# Designing an antibody Fv against arsenate reductase

The surface this antibody covers on arsenate reductase from Pseudomonadota consists of a helix and the strands and loops beside it. Hydrophobic side chains share the patch with charged ones, so a binder has both kinds of chemistry to accommodate.

Target sequence: MKAKIYYNGDCGTCRNTLAILMEAGYEPELVNYLQDTPSEKELAALLDQMGLEPREAMRAKESIYKELNLDNPDLSREELIAAMVANPVLIQRPIVVTDKGAAICRPPETVRNLF

Starting Fv: VH: EVQLQQSGPELVKPGASVKMSCKASGYTFTDSHMHWVKQKPGQGLEWIGYIFPKNDKTKYNEKFKGKATLTSDKSSSTAYMELSSLTSEDSAVYYCARGYAMDYWGQGTLVTVSA VL: DIVMTQSPATLSVTPGDRVSLSCRASQSVEVLLHWYRQKSHESPRLLIKYAELRESGIPSRFSGSGSGSDFTLSINSVEPEDVGVYYCQNTLNSIATFGSGTKLEIK

The two are predicted to dock like this:
């Protein structure tokens, strides 16, 4: 069974989500998004597939979030997505894609909604 | 609880075939891959291959292609391994193990190939 | 093919020692690395999965670390029951490869 997971190897939620995927019989493609960052077009498509606005997929606790003033309501969707691609630490993980949909899996057990 | 019960020891002659079983209980048989592992006396662990009972997909270590054949029976929750054209090099304990992380192992099936 | 190299081959320790077992992959396996202990005449037992996730029922003295190609299994304070052979295993590309093992002995 095919899936894709955008993950960070140092993230416990990512490791637990990956474990659930593997044990359920998936053979996921692993994307280390910090090294192989999706393009702006790809990230936009992921957000649409998840039904999420850009800020809903951001890690607001990262220092770069405040440095770039990403709470500013005048920032366009395109500007927020560009910031995420330029600063991939902003991207909330893990993001899992199956033939049933895409989601941020926090907590890890929510990945089962994509089975 | 999860159990993998393997068939009993086999004493067989060179050139023959043997088919052993691994009966699973305590979980949904079709939800996890079943792996097979060889261990010669006093030696390490060697992966043979897996079967995914949900769709009967198999994958083999190249060393065991043509030697081992993996099948499953969903109705009895049982995985099978057949070893063909036996030689003394096939004398070993053979384990079944659940999942990629192999969180449960059978007790092993001893195969002794003796003239 | 990915080669898994374990070191040392044998480790003789005193109960209470802190020990580290090394596992090195010939190429990156990401976090797809698992650790097992096999006691004499027993089936292997999963200790650590996905490099650092301790399996349920495994004592907290066991921990795993690493990602990519270099991995470590640590035992904080060795107990006599920890005697056995420790294997690492990668599962990259749905292929499983075991290391040659580290034998842990008590002096």
């Amino acid at each position: 069974m095919k899936a894709k997971i955008y993950y960070n190897g140092d993230c416990g939620t990512c490791r637990n989500t990956l474990a659930i995927l593997m044990e359920a019989g998936y053979e996921p493609e692993l994307v280390n998004y910090l090294q192989d960052t999706p393009s702006e077009k790809e990230l936009a498509a992921l957000l649409d597939q998840m039904g999420l606005e850009p800020r809903e997929a951001m890690r607001a606790k990262e220092s770069i979030y405040k440095e770039l003033n990403l709470d500013n309501p005048d920032l366009s969707r395109e500007e927020l997505i560009a910031a995420m691609v330029a600063n991939p630490v902003l991207i909330q993980r893990p993001i899992v894609v199956t033939d049933k949909g895409a989601a941020i899996c926090r907590p890890p057990e929510t990945v089962r909604n994509l089975f | 609880e999860v159990q993998l019960q393997q068939s009993g020891p086999e004493l067989v002659k060179p050139g023959a075939s043997v088919k052993m079983s691994c009966k699973a209980s305590g979980y949904t048989f079709t939800d996890s891959h079943m792996h097979w592992v060889k261990q010669k006396p006093g030696q390490g662990l060697e992966w043979i291959g897996y079967i995914f009972p949900k769709n009967d997909k198999t994958k083999y270590n190249e060393k065991f292609k043509g030697k081992a054949t993996l099948t499953s029976d969903k109705s009895s929750s049982t995985a099978y391994m057949e070893l063909s054209s036996l030689t003394s090099e096939d004398s070993a304990v053979y384990y079944c193990a659940r999942g990629y992380a192999m969180d449960y192992w059978g007790q092993g099936t001893l195969v002794t190939v003796s003239a | 093919d990915i080669v898994m190299t374990q070191s040392p081959a044998t480790l003789s320790v005193t109960p209470g020692d802190r020990v580290s077992l090394s596992c090195r992959a010939s190429q990156s396996v990401e976090v797809l690395l698992h650790w097992y202990r096999q006691k004499s005449h027993e089936s292997p037992r999963l200790l650590i999965k996905y490099a650092e996730l301790r399996e349920s029922g495994i004592p907290s003295r066991f921990s795993g670390s690493g990602s990519g190609s270099d991995f470590t299994l640590s035992i904080n304070s060795v107990e006599p029951e920890d005697v056995g052979v420790y294997y690492c295993q990668n599962t990259l590309n749905s292929i499983a490869t075991f290391g040659s093992g580290t034998k842990l002995e008590i002096k």

Residues are numbered sequentially along each chain, and the antibody's are marked heavy or light. All structures and binding outcomes here are computed, and none is measured.

In the starting model, light Glu52 forms a salt bridge with target Arg15, and heavy Lys57 forms another with target Glu27. Light Tyr50 lies against target Leu18, Ala19 and Met22, while light Glu30 hydrogen-bonds to target Tyr7. Each variant is made from, and compared with, the best design so far, called the reference.

## Heavy Ser32→Asn

What happens when this CDR-H1 serine becomes asparagine? Predicted binding is essentially unchanged, and the starting design stays the reference. Either residue only grazes target Glu23, so the longer amide seems to find nothing that the hydroxyl misses.

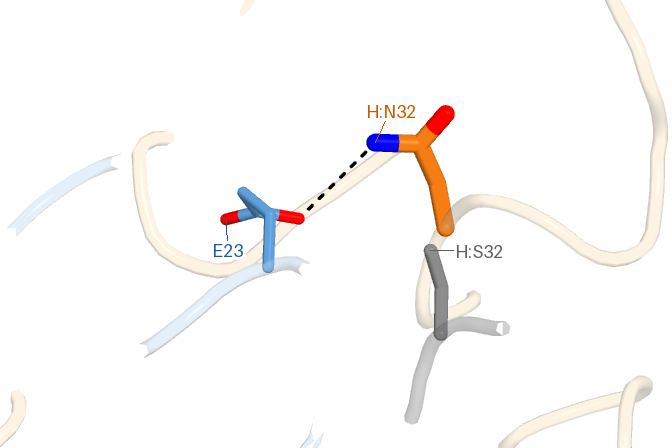
Heavy Ser32→Asn beside target Glu23, with the old side chain in gray, the new in orange and the target in blue. Throughout, dashed lines are the polar contacts of just the one model drawn; a bond that most other predictions lack is treated as absent in the text.

## Heavy Ser32→Leu + light Val31→Arg

How does leucine fare there, together with an arginine in CDR-L1? The variant ranks far worse and is dropped. In the reference, heavy Ser32 skims target Glu23 and light Val31 rests against target Arg15. Placing one arginine beside another could cause repulsion, but the variant cannot be positioned reliably, and the leucine may contribute too.

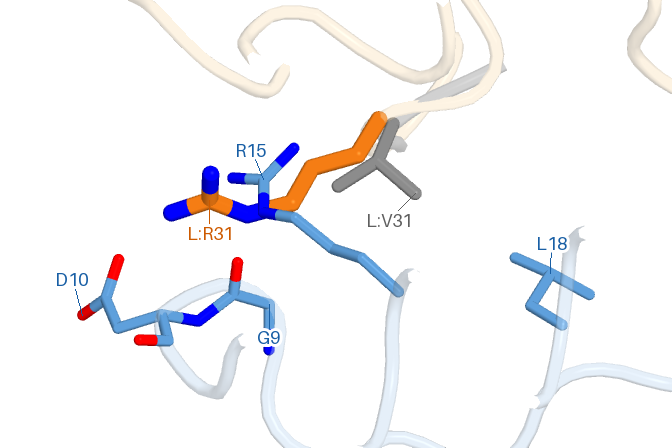
Light Val31→Arg, overlaid on the reference pose, near target Gly9, Asp10, Arg15 and Leu18.

## Light Glu30→Tyr

What does tyrosine do in place of this CDR-L1 glutamate? It reduces predicted binding, so the glutamate stays. Light Glu30 hydrogen-bonds to target Tyr7 and lies against both that ring and target Leu30. Tyrosine can also form hydrogen bonds, but its rigid bulk may fit poorly here. The modelled complex is too uncertain to show its contacts.

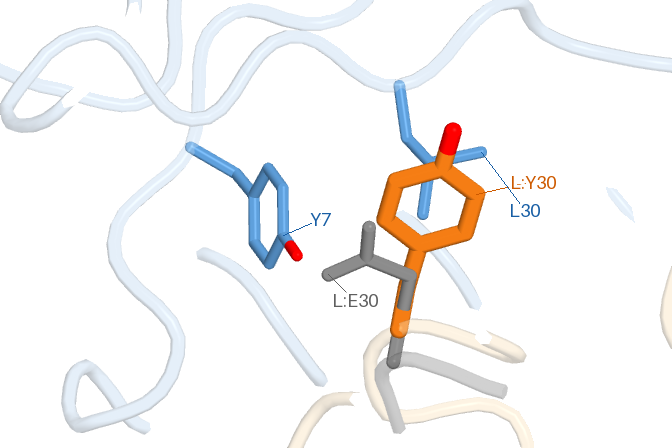
Light Glu30→Tyr with target Tyr7 and Leu30.

## Heavy Thr58→Ile + light Glu30→His

And histidine at that position, paired with an isoleucine in CDR-H2? This variant ranks better and becomes the reference. Light His30 keeps the glutamate's hydrogen bond to target Tyr7 and its packing against target Tyr7 and Leu30. Heavy position 58 makes no lasting contact before or after. These contacts do not explain the gain, and neither substitution can be credited alone.

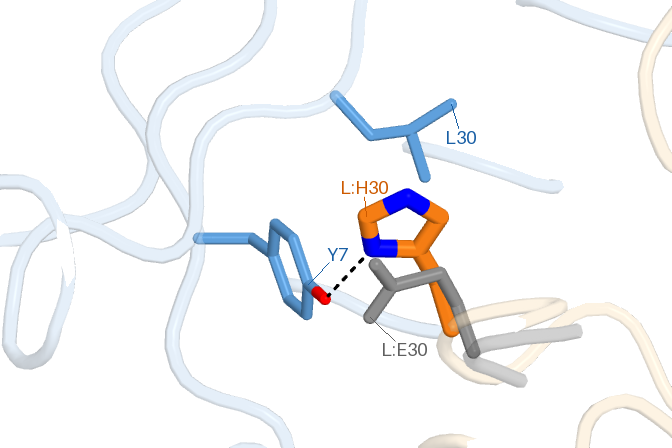
Light Glu30→His next to target Tyr7 and Leu30.

## Light Leu32→Arg + light Tyr50→Phe + light Ser94→Arg

What follows from adding two arginines to the light chain and removing a tyrosine hydroxyl? The result is a large predicted loss, and none of the substitutions is kept. In the reference, light Leu32 touches target Leu18 and Leu30, light Tyr50 meets target Leu18 and Ala19, and light Ser94 touches target Glu27. Burying a charge among leucines is a plausible cost, though the variant has no dependable placement to confirm it.

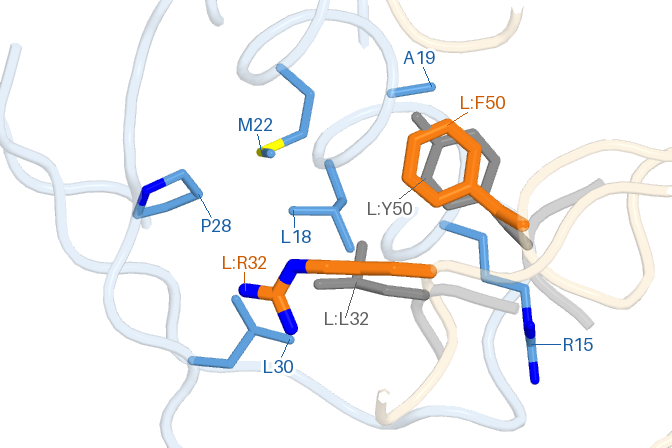
Light Tyr50→Phe + light Leu32→Arg among target Arg15, Leu18, Ala19, Met22, Pro28 and Leu30.

## Light Ser94→Thr

Does an extra methyl group in CDR-L3 matter? The variant ranks about the same, and serine is retained. Both small, hydroxyl-bearing residues sit against target Glu27, and the methyl brings no new partner.

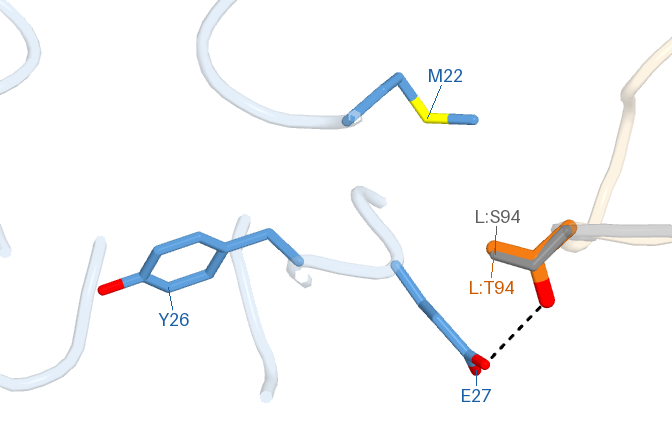
Light Ser94→Thr near target Met22, Tyr26 and Glu27.

## Heavy Tyr100→Ile + light Ser94→Trp

What about tryptophan there, with isoleucine replacing a CDR-H3 tyrosine? Predicted binding is reduced, and the reference stands. Light Trp94 reaches beyond target Glu27 to Met22, Gly25 and Tyr26, and light Leu32 also picks up target Met22. Heavy Ile100 touches target Met22 and Glu23 but lacks the hydrogen bond that the tyrosine's backbone makes to Glu23. That lost bond may outweigh the wider packing, although the substitutions are not tested apart.

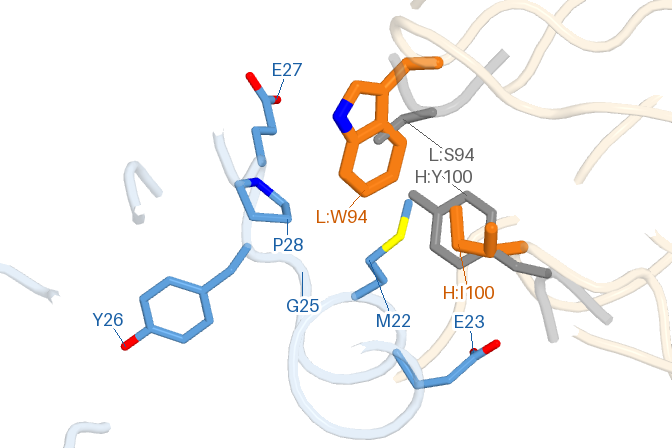
Light Ser94→Trp + heavy Tyr100→Ile with target Met22, Glu23, Gly25, Tyr26, Glu27 and Pro28.

## Light His30→Glu + light Glu52→Asp + light Ala96→Gly

How does the design respond to restoring the glutamate, shortening a CDR-L2 acid and putting glycine in CDR-L3? Predicted binding is improved, and all three substitutions enter the reference.

Light Glu30 keeps the hydrogen bond to target Tyr7 and the contact with Leu30, though it no longer packs against the ring. Light Asp52 preserves the salt bridge to target Arg15 without the longer acid's close approach to target Asp10, which may relieve repulsion. Light position 96 has no stable contact either way. Elsewhere, heavy Tyr100 settles against target Glu23 and the backbone of heavy Ala101 hydrogen-bonds to it, while light Ser94 eases away from target Glu27. The gain belongs to the set as a whole.

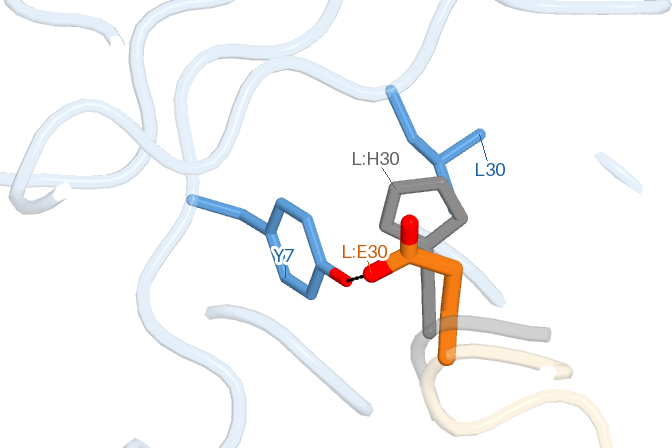
Light His30→Glu beside target Tyr7 and Leu30.

## Heavy Gly99→Tyr + light Asp52→Glu

What if that acid lengthens again while a CDR-H3 glycine becomes tyrosine? The pair ranks far worse and is set aside. Light Glu52 still pairs with target Arg15, and heavy Tyr99 presses on target Glu23, which the glycine only brushes. However, heavy Tyr100 and Ala101 lose their backbone hydrogen bonds to that glutamate. Heavy Tyr100 bonds to target Glu27 instead, while heavy His33 and Phe52 reach target Gly25 and Met1 respectively. These contacts recall the starting design, suggesting that a more favorable CDR-H3 arrangement has been undone.

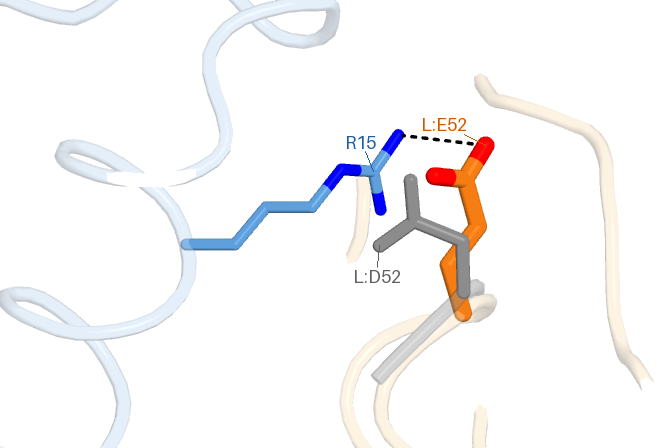
Light Asp52→Glu with target Arg15.

## Heavy Tyr50→Leu + heavy Phe52→Trp + light Val31→Leu

What comes of resizing side chains in CDR-H2 and CDR-L1? Predicted binding is sharply reduced, so the reference holds. Heavy Leu50 loses the tyrosine's faint contact with target Glu27, and heavy Trp52 keeps target Gly25 but gives up Ala24. Light Leu31 stays on target Tyr7 while trading Gly9 for Arg15 and Leu18. Heavy Tyr100 also stops packing against target Glu23. Shape appears to matter beyond hydrophobicity, but no single substitution can be blamed.

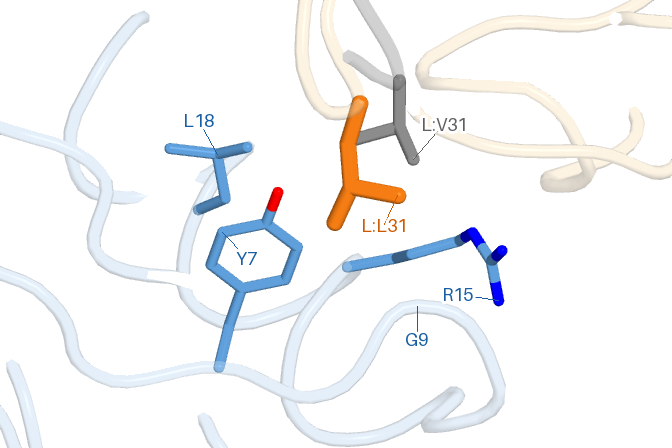
Light Val31→Leu among target Tyr7, Gly9, Arg15 and Leu18.

## Heavy Lys57→Ile + heavy Tyr100→Asn + light Asp52→Glu

How do substitutions at three positions facing charged target residues play out? They bring a large predicted loss and are discarded. The variant has no trustworthy pose, so the explanation rests on the old contacts. Isoleucine cannot replace the salt bridge from heavy Lys57 to target Glu27, and asparagine offers less surface than heavy Tyr100 to target Met22 and Glu23. The longer light Glu52, opposite target Arg15, might again approach target Asp10.

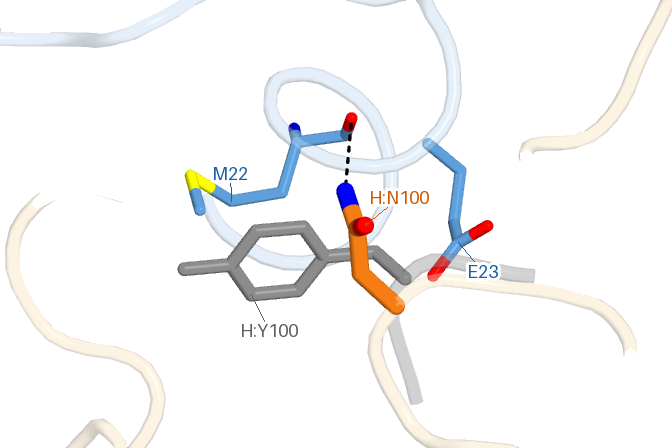
Heavy Tyr100→Asn near target Met22 and Glu23.

## Heavy Ala101→His

What does histidine do in place of this CDR-H3 alanine? It ranks far worse, and alanine remains. Heavy Ala101 hydrogen-bonds to target Glu23 through its backbone, which requires a close approach. A ring may crowd that approach or reshape the loop, though the variant's placement is too uncertain to tell.

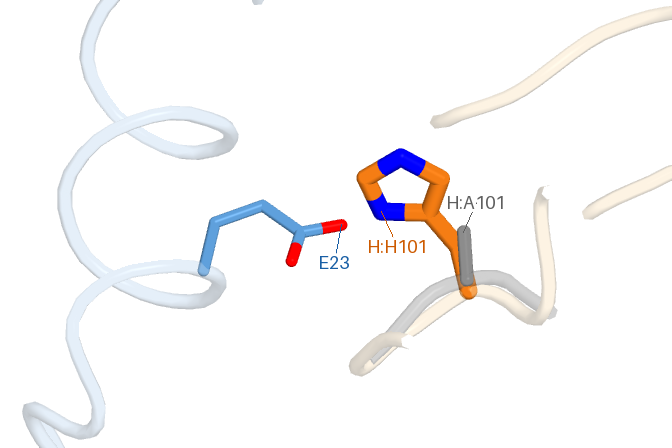
Heavy Ala101→His beside target Glu23.

## Light Glu30→Trp + light Tyr50→Phe

How do tryptophan and phenylalanine compare with the more polar residues they replace? Predicted binding is greatly reduced, and neither is carried forward. Light Trp30 lies against target Tyr7 and Leu30 but makes no hydrogen bond to Tyr7. Light Phe50 keeps target Ala19 and Met22 and adds Leu18. Since packing survives, the lost bond or the tryptophan's bulk is a likely cost, and the missing hydroxyl may also count.

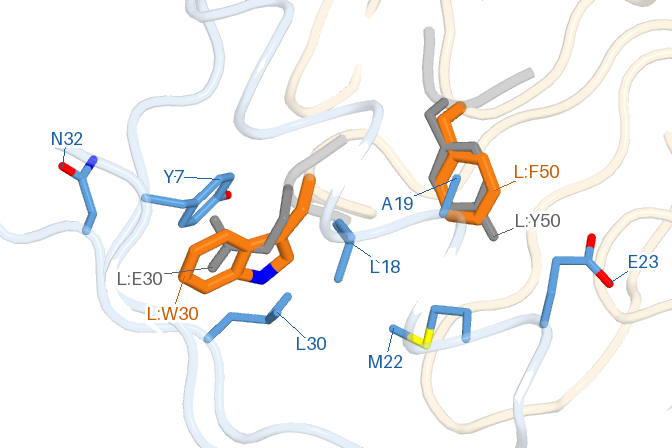
Light Tyr50→Phe + light Glu30→Trp with target residues including Tyr7, Leu18, Ala19, Met22 and Leu30.

## Light Ala51→Gly

Does removing a methyl group from CDR-L2 matter? It gives a predicted gain, and this variant becomes the reference. Light Ala51 has no persistent target contact, and the glycine only brushes target Arg15. The new interaction lies elsewhere: the backbone of light Gly66, in the framework, now hydrogen-bonds to that arginine. The smaller residue probably supplies the room or flexibility for them to meet.

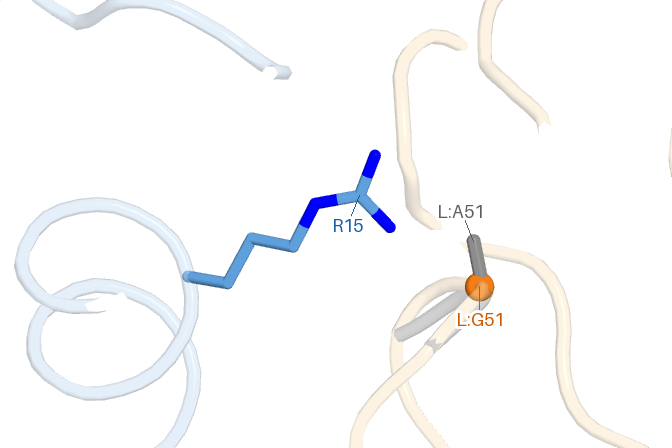
Light Ala51→Gly next to target Arg15.

## Light Ser94→Thr

How does this threonine behave in the updated reference? Predicted binding is again about unchanged, and serine stays. Both residues now make only glancing contact with target Glu27, consistent with a peripheral position that accepts either.

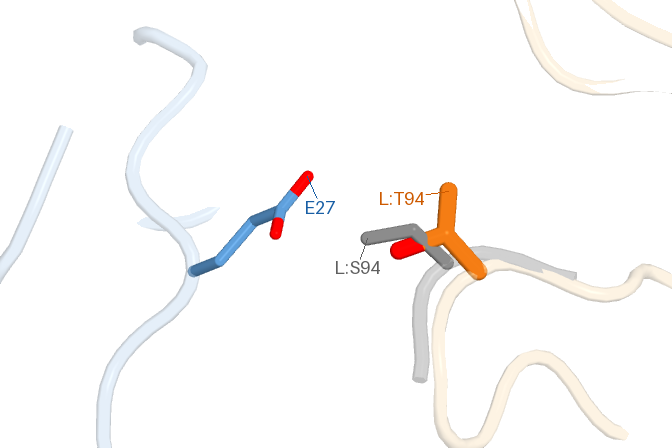
Light Ser94→Thr with target Glu27.

## Heavy Phe52→Thr + light Tyr50→Gln

What happens when two aromatic residues become smaller, polar ones? The variant ranks far worse and is not kept. Heavy Phe52 covers target Ala24 and Gly25, whereas threonine scarcely reaches Ala24. Light Gln50 adds hydrogen bonding to target Arg15 but abandons the tyrosine's contacts with target Leu18, Ala19 and Met22.

Heavy Ser32 gains a hydrogen bond to target Glu23, and heavy His33 bonds to the backbone of target Met22 and touches Gly25. Meanwhile, heavy Ala101 loses its bond to target Glu23, and light Val31 and Asp52 stop packing against target Gly9 and Arg15 respectively. The new polar contacts apparently cannot make up for these losses and the missing rings.

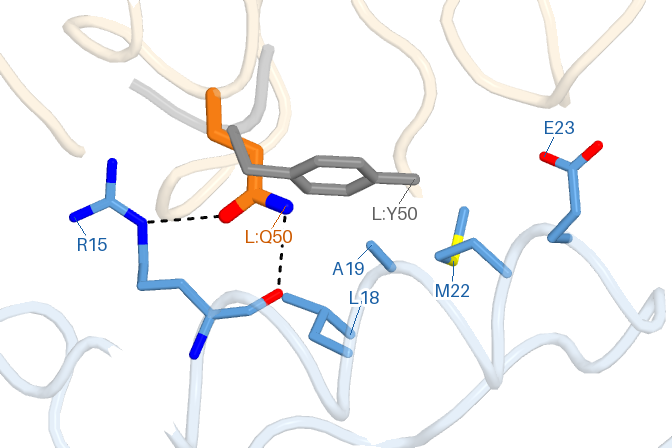
Light Tyr50→Gln among target Arg15, Leu18, Ala19, Met22 and Glu23.

## The resulting design

The best design carries heavy Thr58→Ile + light Ala51→Gly + light Glu52→Asp + light Ala96→Gly. It ranks far better than the start, and its interface is predicted with confidence.

Its sequence: VH: EVQLQQSGPELVKPGASVKMSCKASGYTFTDSHMHWVKQKPGQGLEWIGYIFPKNDKIKYNEKFKGKATLTSDKSSSTAYMELSSLTSEDSAVYYCARGYAMDYWGQGTLVTVSA VL: DIVMTQSPATLSVTPGDRVSLSCRASQSVEVLLHWYRQKSHESPRLLIKYGDLRESGIPSRFSGSGSGSDFTLSINSVEPEDVGVYYCQNTLNSIGTFGSGTKLEIK

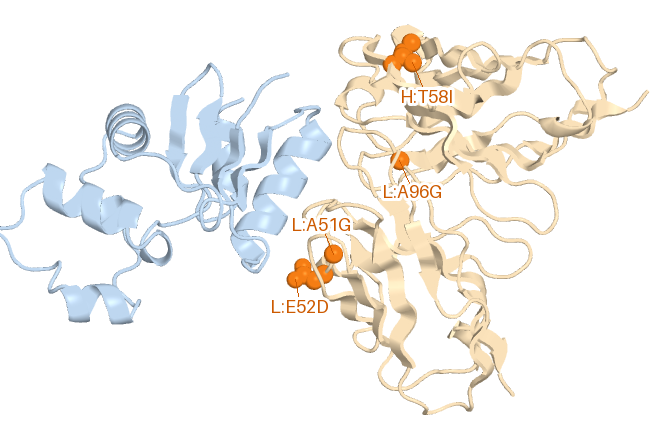
The whole final complex, with the target in pale blue, the binder in pale orange and side chains that differ from the start as orange spheres.

## What this target wants from a binder

The predictions favor a hydrophobic center with well-placed polar partners around it. Light Tyr50 and heavy Tyr100 lay aromatic rings on the target helix, light Leu32 meets target Leu18 and Leu30, and heavy Phe52 covers target Ala24 and Gly25. The compact light Val31 fits beside target Tyr7 and Gly9, and light Leu53 rests on target Arg15 and Asn16.

Around these, the models favor a short acid at light 52 for target Arg15, with glycine at light 51 apparently letting the light Gly66 backbone join in. Target Glu27 pairs with a positive charge at heavy 57, and target Tyr7 takes a modestly sized hydrogen-bonding partner, glutamate or histidine, at light 30. Target Glu23 is held by the backbone of heavy 100 and 101, with small residues favored at heavy 99 and 101.

The predictions argue directly against tyrosine at light 30 and histidine at heavy 101. From combined substitutions, and so less certainly, they also discourage arginine at light 31 or 32 and the removal of the interface's aromatic rings, even when other contacts appear in exchange.